The target is a helix-turn-helix transcriptional regulator from Bacillota.

Target sequence: MIKNIAVPPGATIREQLENRGIPQKEFALRMGMSEKHISSLIGGYVKLDHNTALKLETVLGILAEFWDRFEYLYREQLKYQGESEGK

Starting binder sequence: MIEELARRLYEVDPEAYEQFSELLRALELGDEDRFPEYIDAFIDYLTRAQRLLRRLKRQGRDYRFADELADLIVQAIMEAFRLRAEKRRRQQ

The predicted pose of the binder on its target:
Amino acid sequence: MIKNIAVPPGATIREQLENRGIPQKEFALRMGMSEKHISSLIGGYVKLDHNTALKLETVLGILAEFWDRFEYLYREQLKYQGESEGK
Amino acid sequence: MIEELARRLYEVDPEAYEQFSELLRALELGDEDRFPEYIDAFIDYLTRAQRLLRRLKRQGRDYRFADELADLIVQAIMEAFRLRAEKRRRQQ
């Protein structure tokens, strides 16, 4: 029963990179971040802060508000997912 | 719940509901090659809603509708990715 698995904003980042044919190393350069940081961001292991949201808007053309909202909802889902699995 | 999310989308914006339904149908048919196309279209729709939300906030006007729509659209995107992950898991 896995219908409440938290989905990180990185799912959308990955989809956008694949759809646009942008290699992750090129994306990392445009974001001004290491490939390791980008990988962690995509996996949801590091917070997507507002500065990152602004960079995503510049690089991908998707509004920073989208990323901020997605991250907020993701972090809320993580709380619920952890409570369910922690029992 | 997919059903509850779909119902809330229909109540707030029937066009968002139609786009979400198209995405779900593509997933059910196993058309994962078209999945990115549908997601991009839904993100484009959300971008317009968020620009409206931004404008209403600056004008001091009631923005509750646009804010709720944006939340529902993000949740729909999350659900779509969740369902795709589940289908891929079952195919392994």

All structures here, and all gains, losses and ties in binding, are computed rather than measured.

## Step 1: Q50R+L53W

The Q50R+L53W variant is predicted to bind far less strongly than the starting design. In the binder's third helix, Gln50 originally rests against target Glu65 and Phe66, while Leu53 grazes target Arg69. The variant cannot be placed reliably on the target, so its contacts are unknown. Added bulk or positive charge near that arginine could be responsible. Both replacements are dropped.

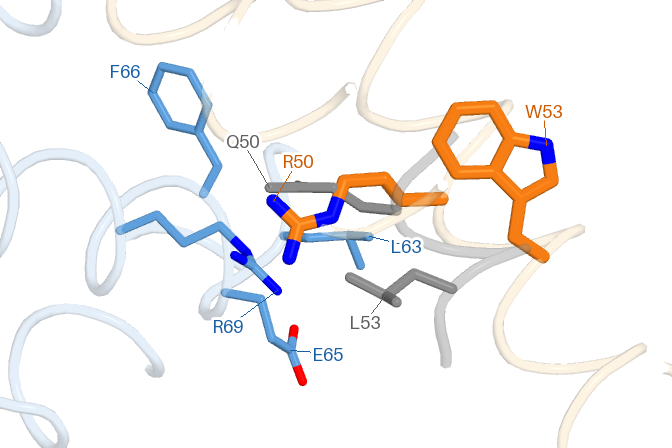
Q50R+L53W near target Leu63, Glu65, Phe66 and Arg69, with old side chains gray, new ones orange and target residues blue. Each close-up shows one of several predicted models, with close polar atoms joined by dashes; the text follows the consensus of the predictions, so the two can differ.

## Step 2: T47S

With T47S, the modelled association is on par with the starting design. Binder Thr47, also in the third helix, leans on target Leu63; serine lacks its methyl group and only brushes the leucine. That contact seems to contribute little, and threonine stays.

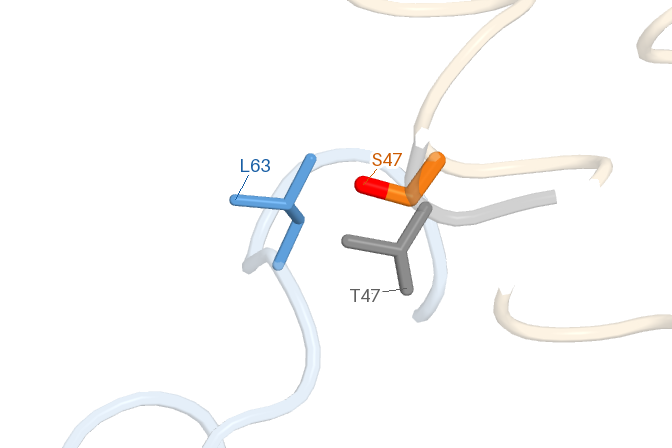
T47S beside target Leu63.

## Step 3: F42L+L46F

F42L+L46F makes predicted binding stronger. Binder position 42 has no lasting target contact with either side chain. At position 46, leucine meets target Phe66, whereas phenylalanine also reaches Glu65 and Arg69. Binder Gln50 gains contact with target Leu63 and a hydrogen bond to Arg69. A flat ring plausibly suits the neighboring aromatic surface, although the two replacements cannot be credited separately. This becomes the best design so far.

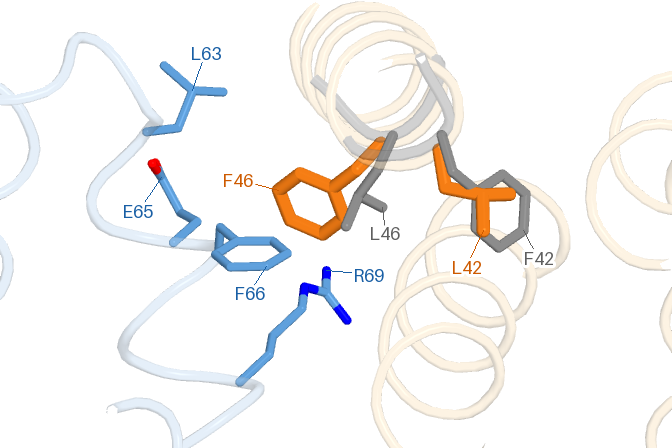
F42L+L46F with target Leu63, Glu65, Phe66 and Arg69.

## Step 4: D71Y

The D71Y variant is expected to bind about as strongly as the best design so far. Asp71, in the binder's fourth helix, forms a salt bridge with target Arg69. Tyrosine instead lies against target Arg69, Tyr72 and Leu73. Binder Gln75 gains contact with that leucine, while binder Val74 loses the arginine. New packing may offset the lost charge pair; Asp71 stays.

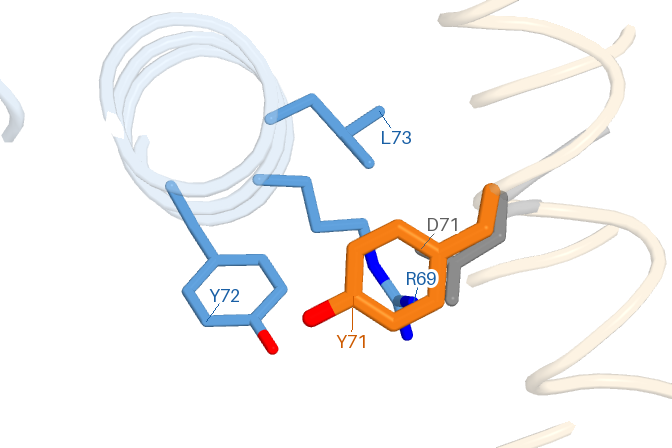
D71Y with target Arg69, Tyr72 and Leu73.

## Step 5: R54D

For R54D, the computed association roughly matches the best design so far. Binder Arg54's salt bridge with target Glu65 gives way to two nearby negative charges, and binder Gln50 loses its hydrogen bond to target Arg69. The contacts would suggest a penalty and do not explain the tie. Arg54 is retained.

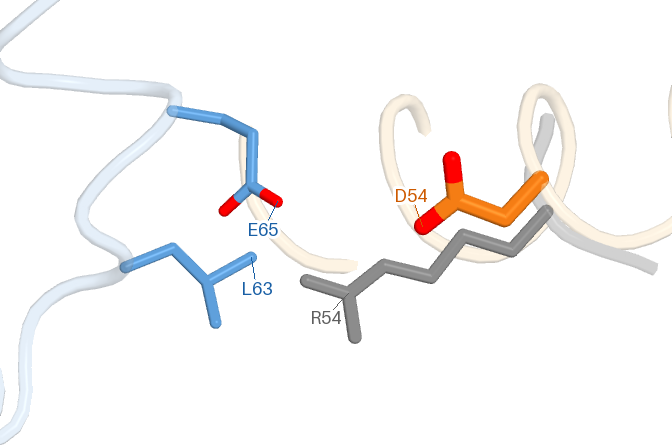
R54D near target Leu63 and Glu65.

## Step 6: D67T+R89L

D67T+R89L leaves predicted binding essentially unchanged. Binder Asp67 holds target Arg69 through a salt bridge and a backbone hydrogen bond, whereas threonine hardly reaches it. Near the binder's C-terminus, position 89 loses a marginal contact with target Ile5. Another salt bridge thus appears dispensable, perhaps because binder Asp71 can still pair with the arginine. Neither replacement is kept.

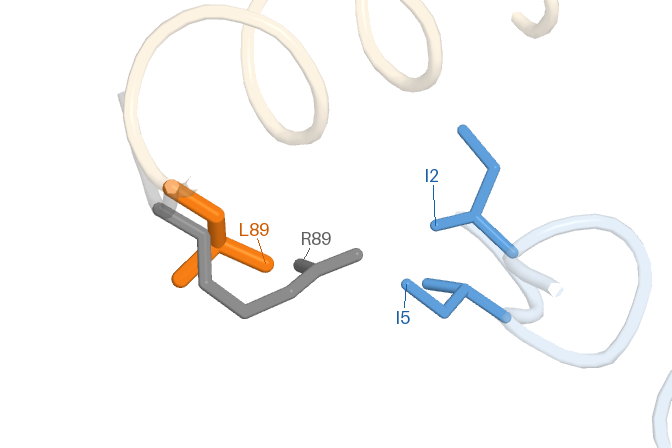
The R89L replacement near target Ile2 and Ile5.

## Step 7: P36H+F46R

The P36H+F46R variant is predicted to bind less strongly than the best design so far. Binder His36 preserves proline's contacts with target Glu15 and Asn19 and adds a hydrogen bond to Glu15. Binder Arg46 still meets target Phe66 and forms a salt bridge with Glu65, but brings positive charge close to Arg69. That target arginine loses its contacts with binder Gln50 and Ala70. Repulsion may outweigh the new bonds, though His36 could also contribute. Both are discarded.

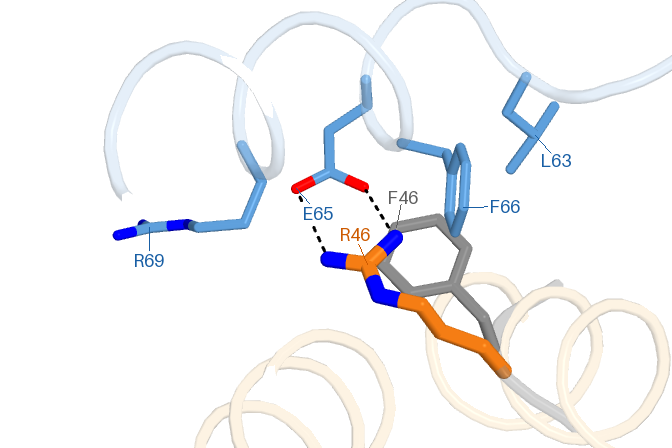
F46R among target Leu63, Glu65, Phe66 and Arg69.

## Step 8: P36E+D67E

With P36E+D67E, the modelled association is level with the best design so far. Binder Glu36 keeps contact with target Asn19, loses Glu15 and approaches the like-charged Glu18. Binder Glu67 retains aspartate's charge, yet gives up both bonds to target Arg69 and merely skims it. Both positions seem tolerant, and neither replacement goes forward.

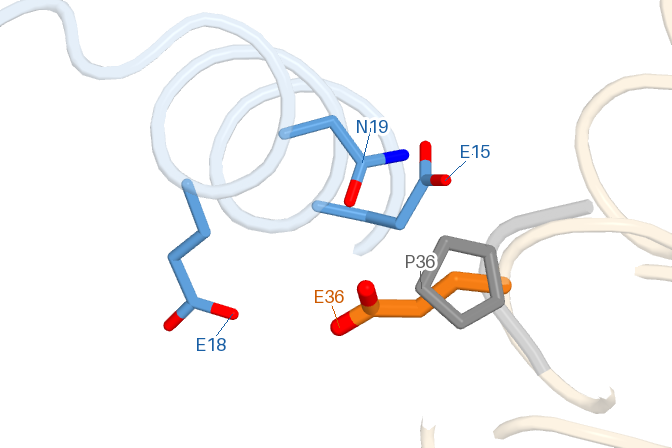
P36E with target Glu15, Glu18 and Asn19.

## Step 9: I39V+R89S

I39V+R89S makes no appreciable difference to computed binding. The shorter side chains give up faint contacts, between binder Ile39 and target Glu15 and between binder Arg89 and target Ile5. There was probably little to lose, and the original residues remain.

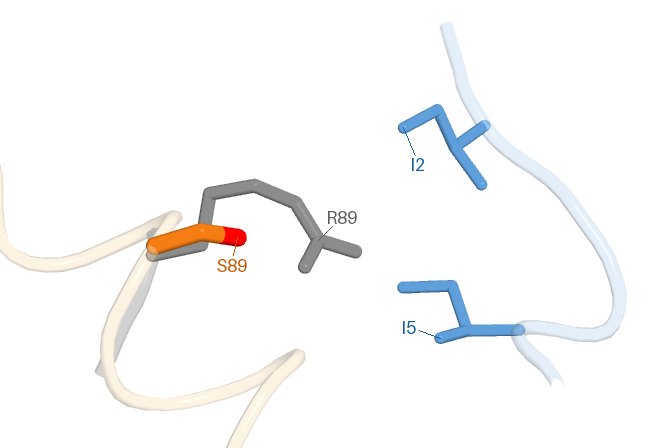
R89S near target Ile2 and Ile5.

## Step 10: F46H

The F46H variant is expected to bind about as well as the best design so far. Binder His46 keeps the contact with target Phe66 but loses those with Glu65 and Arg69. This refines step 3: a ring against Phe66 may be what matters, with phenylalanine's wider reach adding little. Phe46 stays.

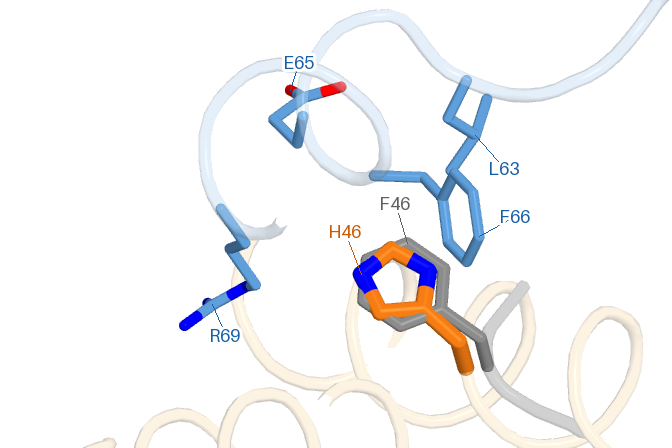
F46H with target Leu63, Glu65, Phe66 and Arg69.

## Step 11: R89L

For R89L alone, the predicted association is comparable to the best design so far. Like arginine, leucine at this binder position only grazes target Ile5, apparently burying too little nonpolar surface to help. This also suggests that the tie in step 6 hides no large opposing effects. Arg89 remains.

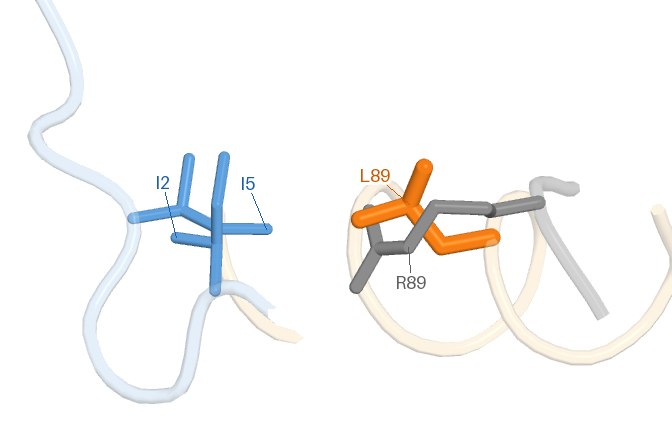
R89L on its own, near target Ile2 and Ile5.

## Step 12: Q50N+M78W

Q50N+M78W leaves modelled binding about the same. Binder Asn50 still meets target Leu63 and Glu65 but lacks glutamine's hydrogen bond to Arg69. In the fourth helix, binder Trp78 retains methionine's contacts with target Phe70, Leu73 and Gln77, adds Ala6 and Val7, and hydrogen-bonds to the Val7 backbone. Binder Gln75 and Arg89 also settle against target Leu73 and Ile5, respectively. This largely nonpolar patch evidently has room for a big ring, but the pair brings no net gain and is not kept.

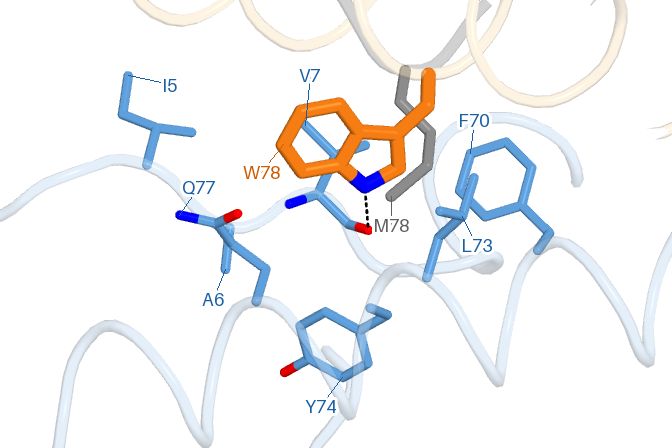
M78W with target Ala6, Val7, Phe70, Leu73 and Gln77.

## Step 13: R89A

The R89A variant is predicted to bind about as strongly as the best design so far. Trimming binder Arg89 to alanine removes its slight contact with target Ile5, so neither length nor charge seems important here. The replacement is not adopted.

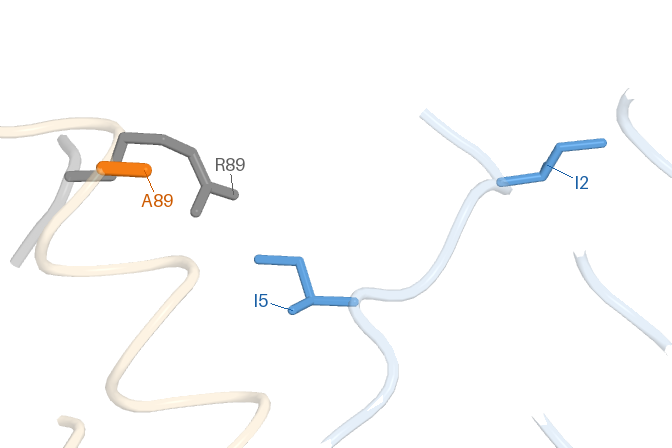
R89A near target Ile2 and Ile5.

## Step 14: I43W+Q50D

With I43W+Q50D, the computed association is strongly disfavored relative to the best design so far. Binder Trp43 keeps isoleucine's contacts with target Ile62 and Phe66 and extends to Thr12 and Gln16. Binder Asp50 still meets target Leu63 and Glu65, but loses the Arg69 hydrogen bond and sets a negative charge beside Glu65. The salt bridge from binder Arg54 to that glutamate disappears, as does binder Met78's contact with target Gln77.

Since similarly sized Asn50 is tolerated in step 12, charge is a plausible cause, as is crowding by tryptophan. Both replacements are dropped.

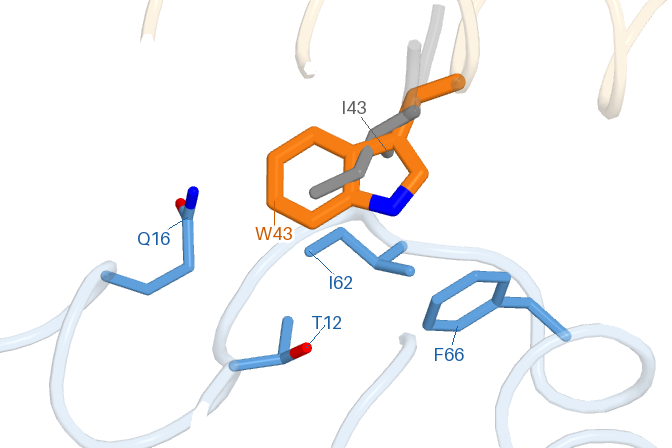
I43W among target Thr12, Gln16, Ile62 and Phe66.

## Step 15: Q50K+D71E

Q50K+D71E weakens predicted binding. Binder Glu71 preserves the salt bridge with target Arg69. Binder Lys50 gains one with target Glu65, but trades the hydrogen bond to Arg69 for a like-charge encounter, and binder Ala70 loses contact with that arginine. Lysine is the likelier cause, though it is not tested alone: between opposite target charges, either sign at position 50 may meet repulsion. Neither replacement is kept.

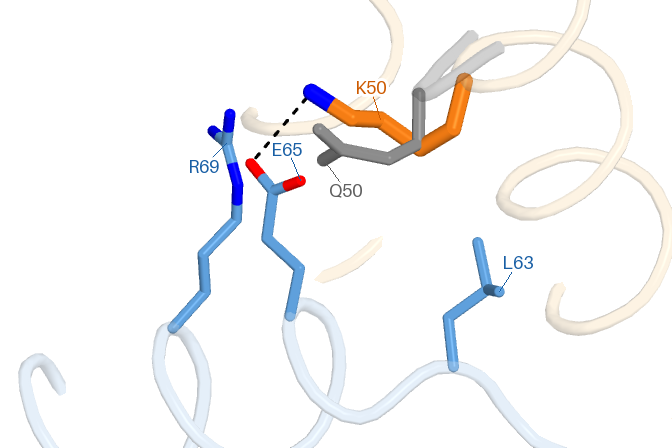
Q50K with target Leu63, Glu65 and Arg69.

## Step 16: D40N

The D40N variant is predicted to bind more strongly than the best design so far. Asparagine, in the binder's third helix, preserves aspartate's hydrogen bond to target Gln16. Binder Ile77 and Met78 gain contacts with target Phe70 and Val7, respectively, although binder Gln50 loses its hydrogen bond to target Arg69. In the starting design, Asp40 sits near target Glu15, so the amide may relieve repulsion while keeping a useful bond. D40N is carried forward.

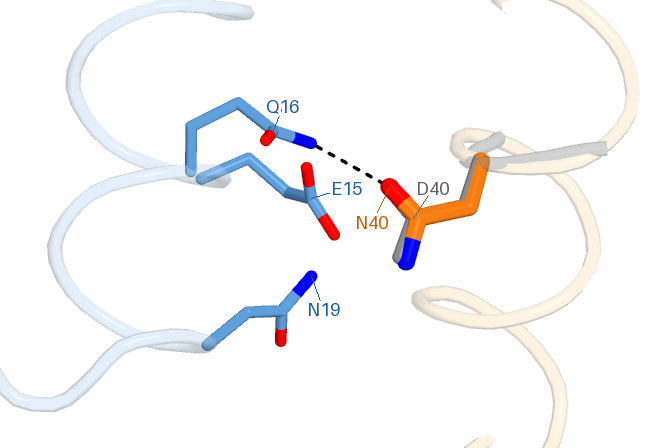
D40N with target Glu15, Gln16 and Asn19.

## Step 17: I39Y+L53Y

For I39Y+L53Y, the modelled association is less favorable than for the best design so far, which now includes Asn40. Binder Tyr39 keeps contact with target Glu15 and adds a hydrogen bond to Asn19; binder Tyr53, like leucine, scarcely reaches target Arg69. Other contacts appear, including a salt bridge from binder Arg84 to target Glu15, but the Ile77 and Met78 contacts gained in step 16 vanish. The larger rings may shift the binder at the expense of nonpolar packing. Both are discarded.

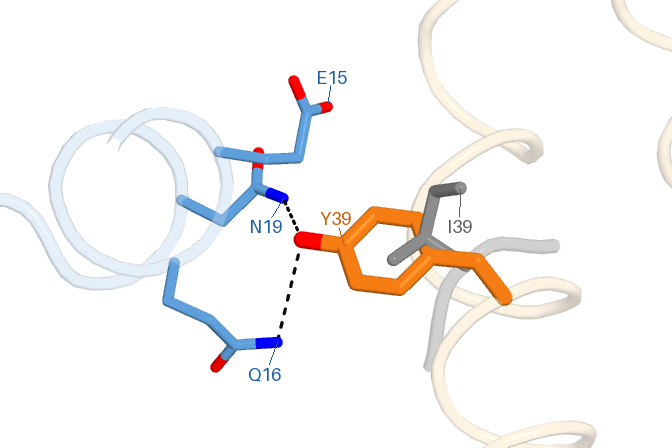
I39Y with target Glu15, Gln16 and Asn19.

## Step 18: R89K

R89K leaves expected binding much the same. Neither arginine nor lysine holds a steady target contact here, and binder Thr47's loss of contact with target Leu63 has no evident cost, echoing step 2. Arg89 stays.

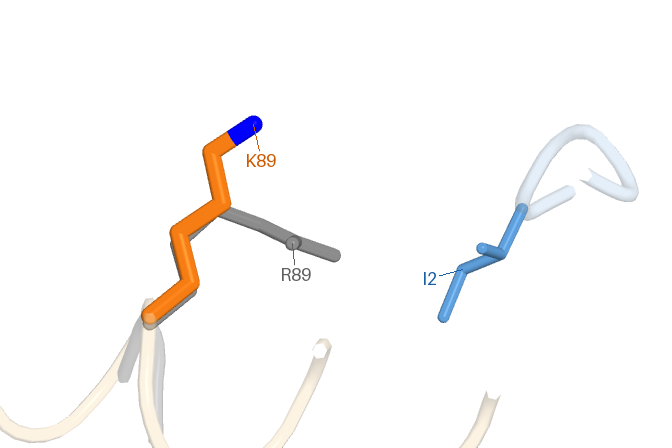
R89K near target Ile2.

## Step 19: I77L+F81K

The I77L+F81K variant is predicted to bind less strongly than the best design so far. Binder Leu77 keeps target Phe66 but loses Phe70. Binder Phe81 covers target Val7, Ala11, Thr12 and Glu15; lysine gives up Ala11 while hydrogen-bonding to Thr12 and forming a salt bridge with Glu15. Binder Met78 also loses target Val7, and binder Arg82 its hydrogen bond to the target Ile5 backbone. New polar bonds apparently fail to repay the lost packing, though the replacements' separate effects are unknown. Neither is kept.

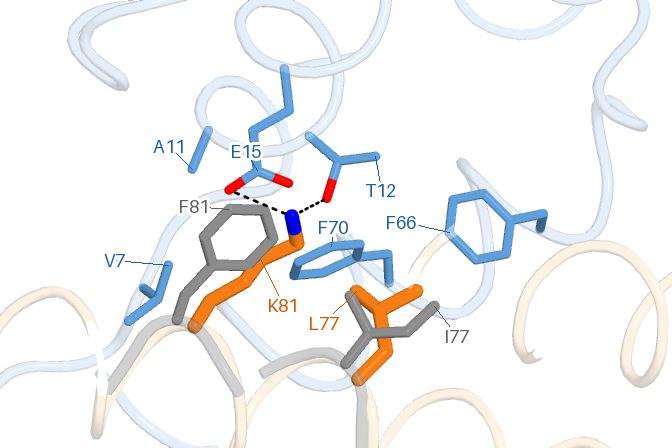
I77L+F81K with target Val7, Ala11, Thr12, Glu15, Phe66 and Phe70.

## What the predictions favor

The best design overall carries D40N+F42L+L46F and is predicted to bind far more strongly than the starting design, with a confidently modelled interface.

Final binder sequence: MIEELARRLYEVDPEAYEQFSELLRALELGDEDRFPEYINALIDYFTRAQRLLRRLKRQGRDYRFADELADLIVQAIMEAFRLRAEKRRRQQ

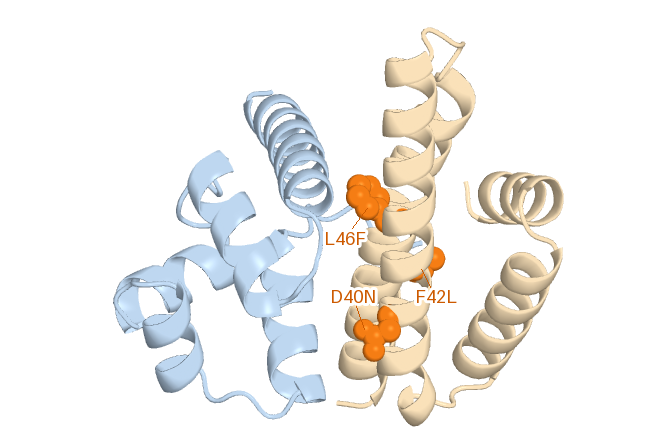
The final complex, with the target pale blue, the binder pale orange and side chains that differ from the start as orange spheres.

The predictions favor nonpolar packing from the binder's third and fourth helices. Binder Ile43, Phe46, Val74 and Ile77 surround target Phe66, with phenylalanine or histidine serving at 46. Binder Met78 covers target Val7, Phe70 and Leu73, where tryptophan also fits, and binder Phe81 covers target Val7 through to Glu15.

Neutral amides are favored near the target's charges: asparagine at binder position 40, bonded to target Gln16, and glutamine or asparagine at 50. Binder Arg82 bonds to the target Ile5 backbone and Gln77, though it is never varied. The salt bridges from binder positions 54, 67 and 71 each seem expendable, and position 89 accepts every side chain tried.

The features to avoid, all inferred from paired replacements, are either charge at binder position 50, arginine at 46, bulky rings at 39, 43 or 53, and trading the packing at 77 and 81 for polar bonds.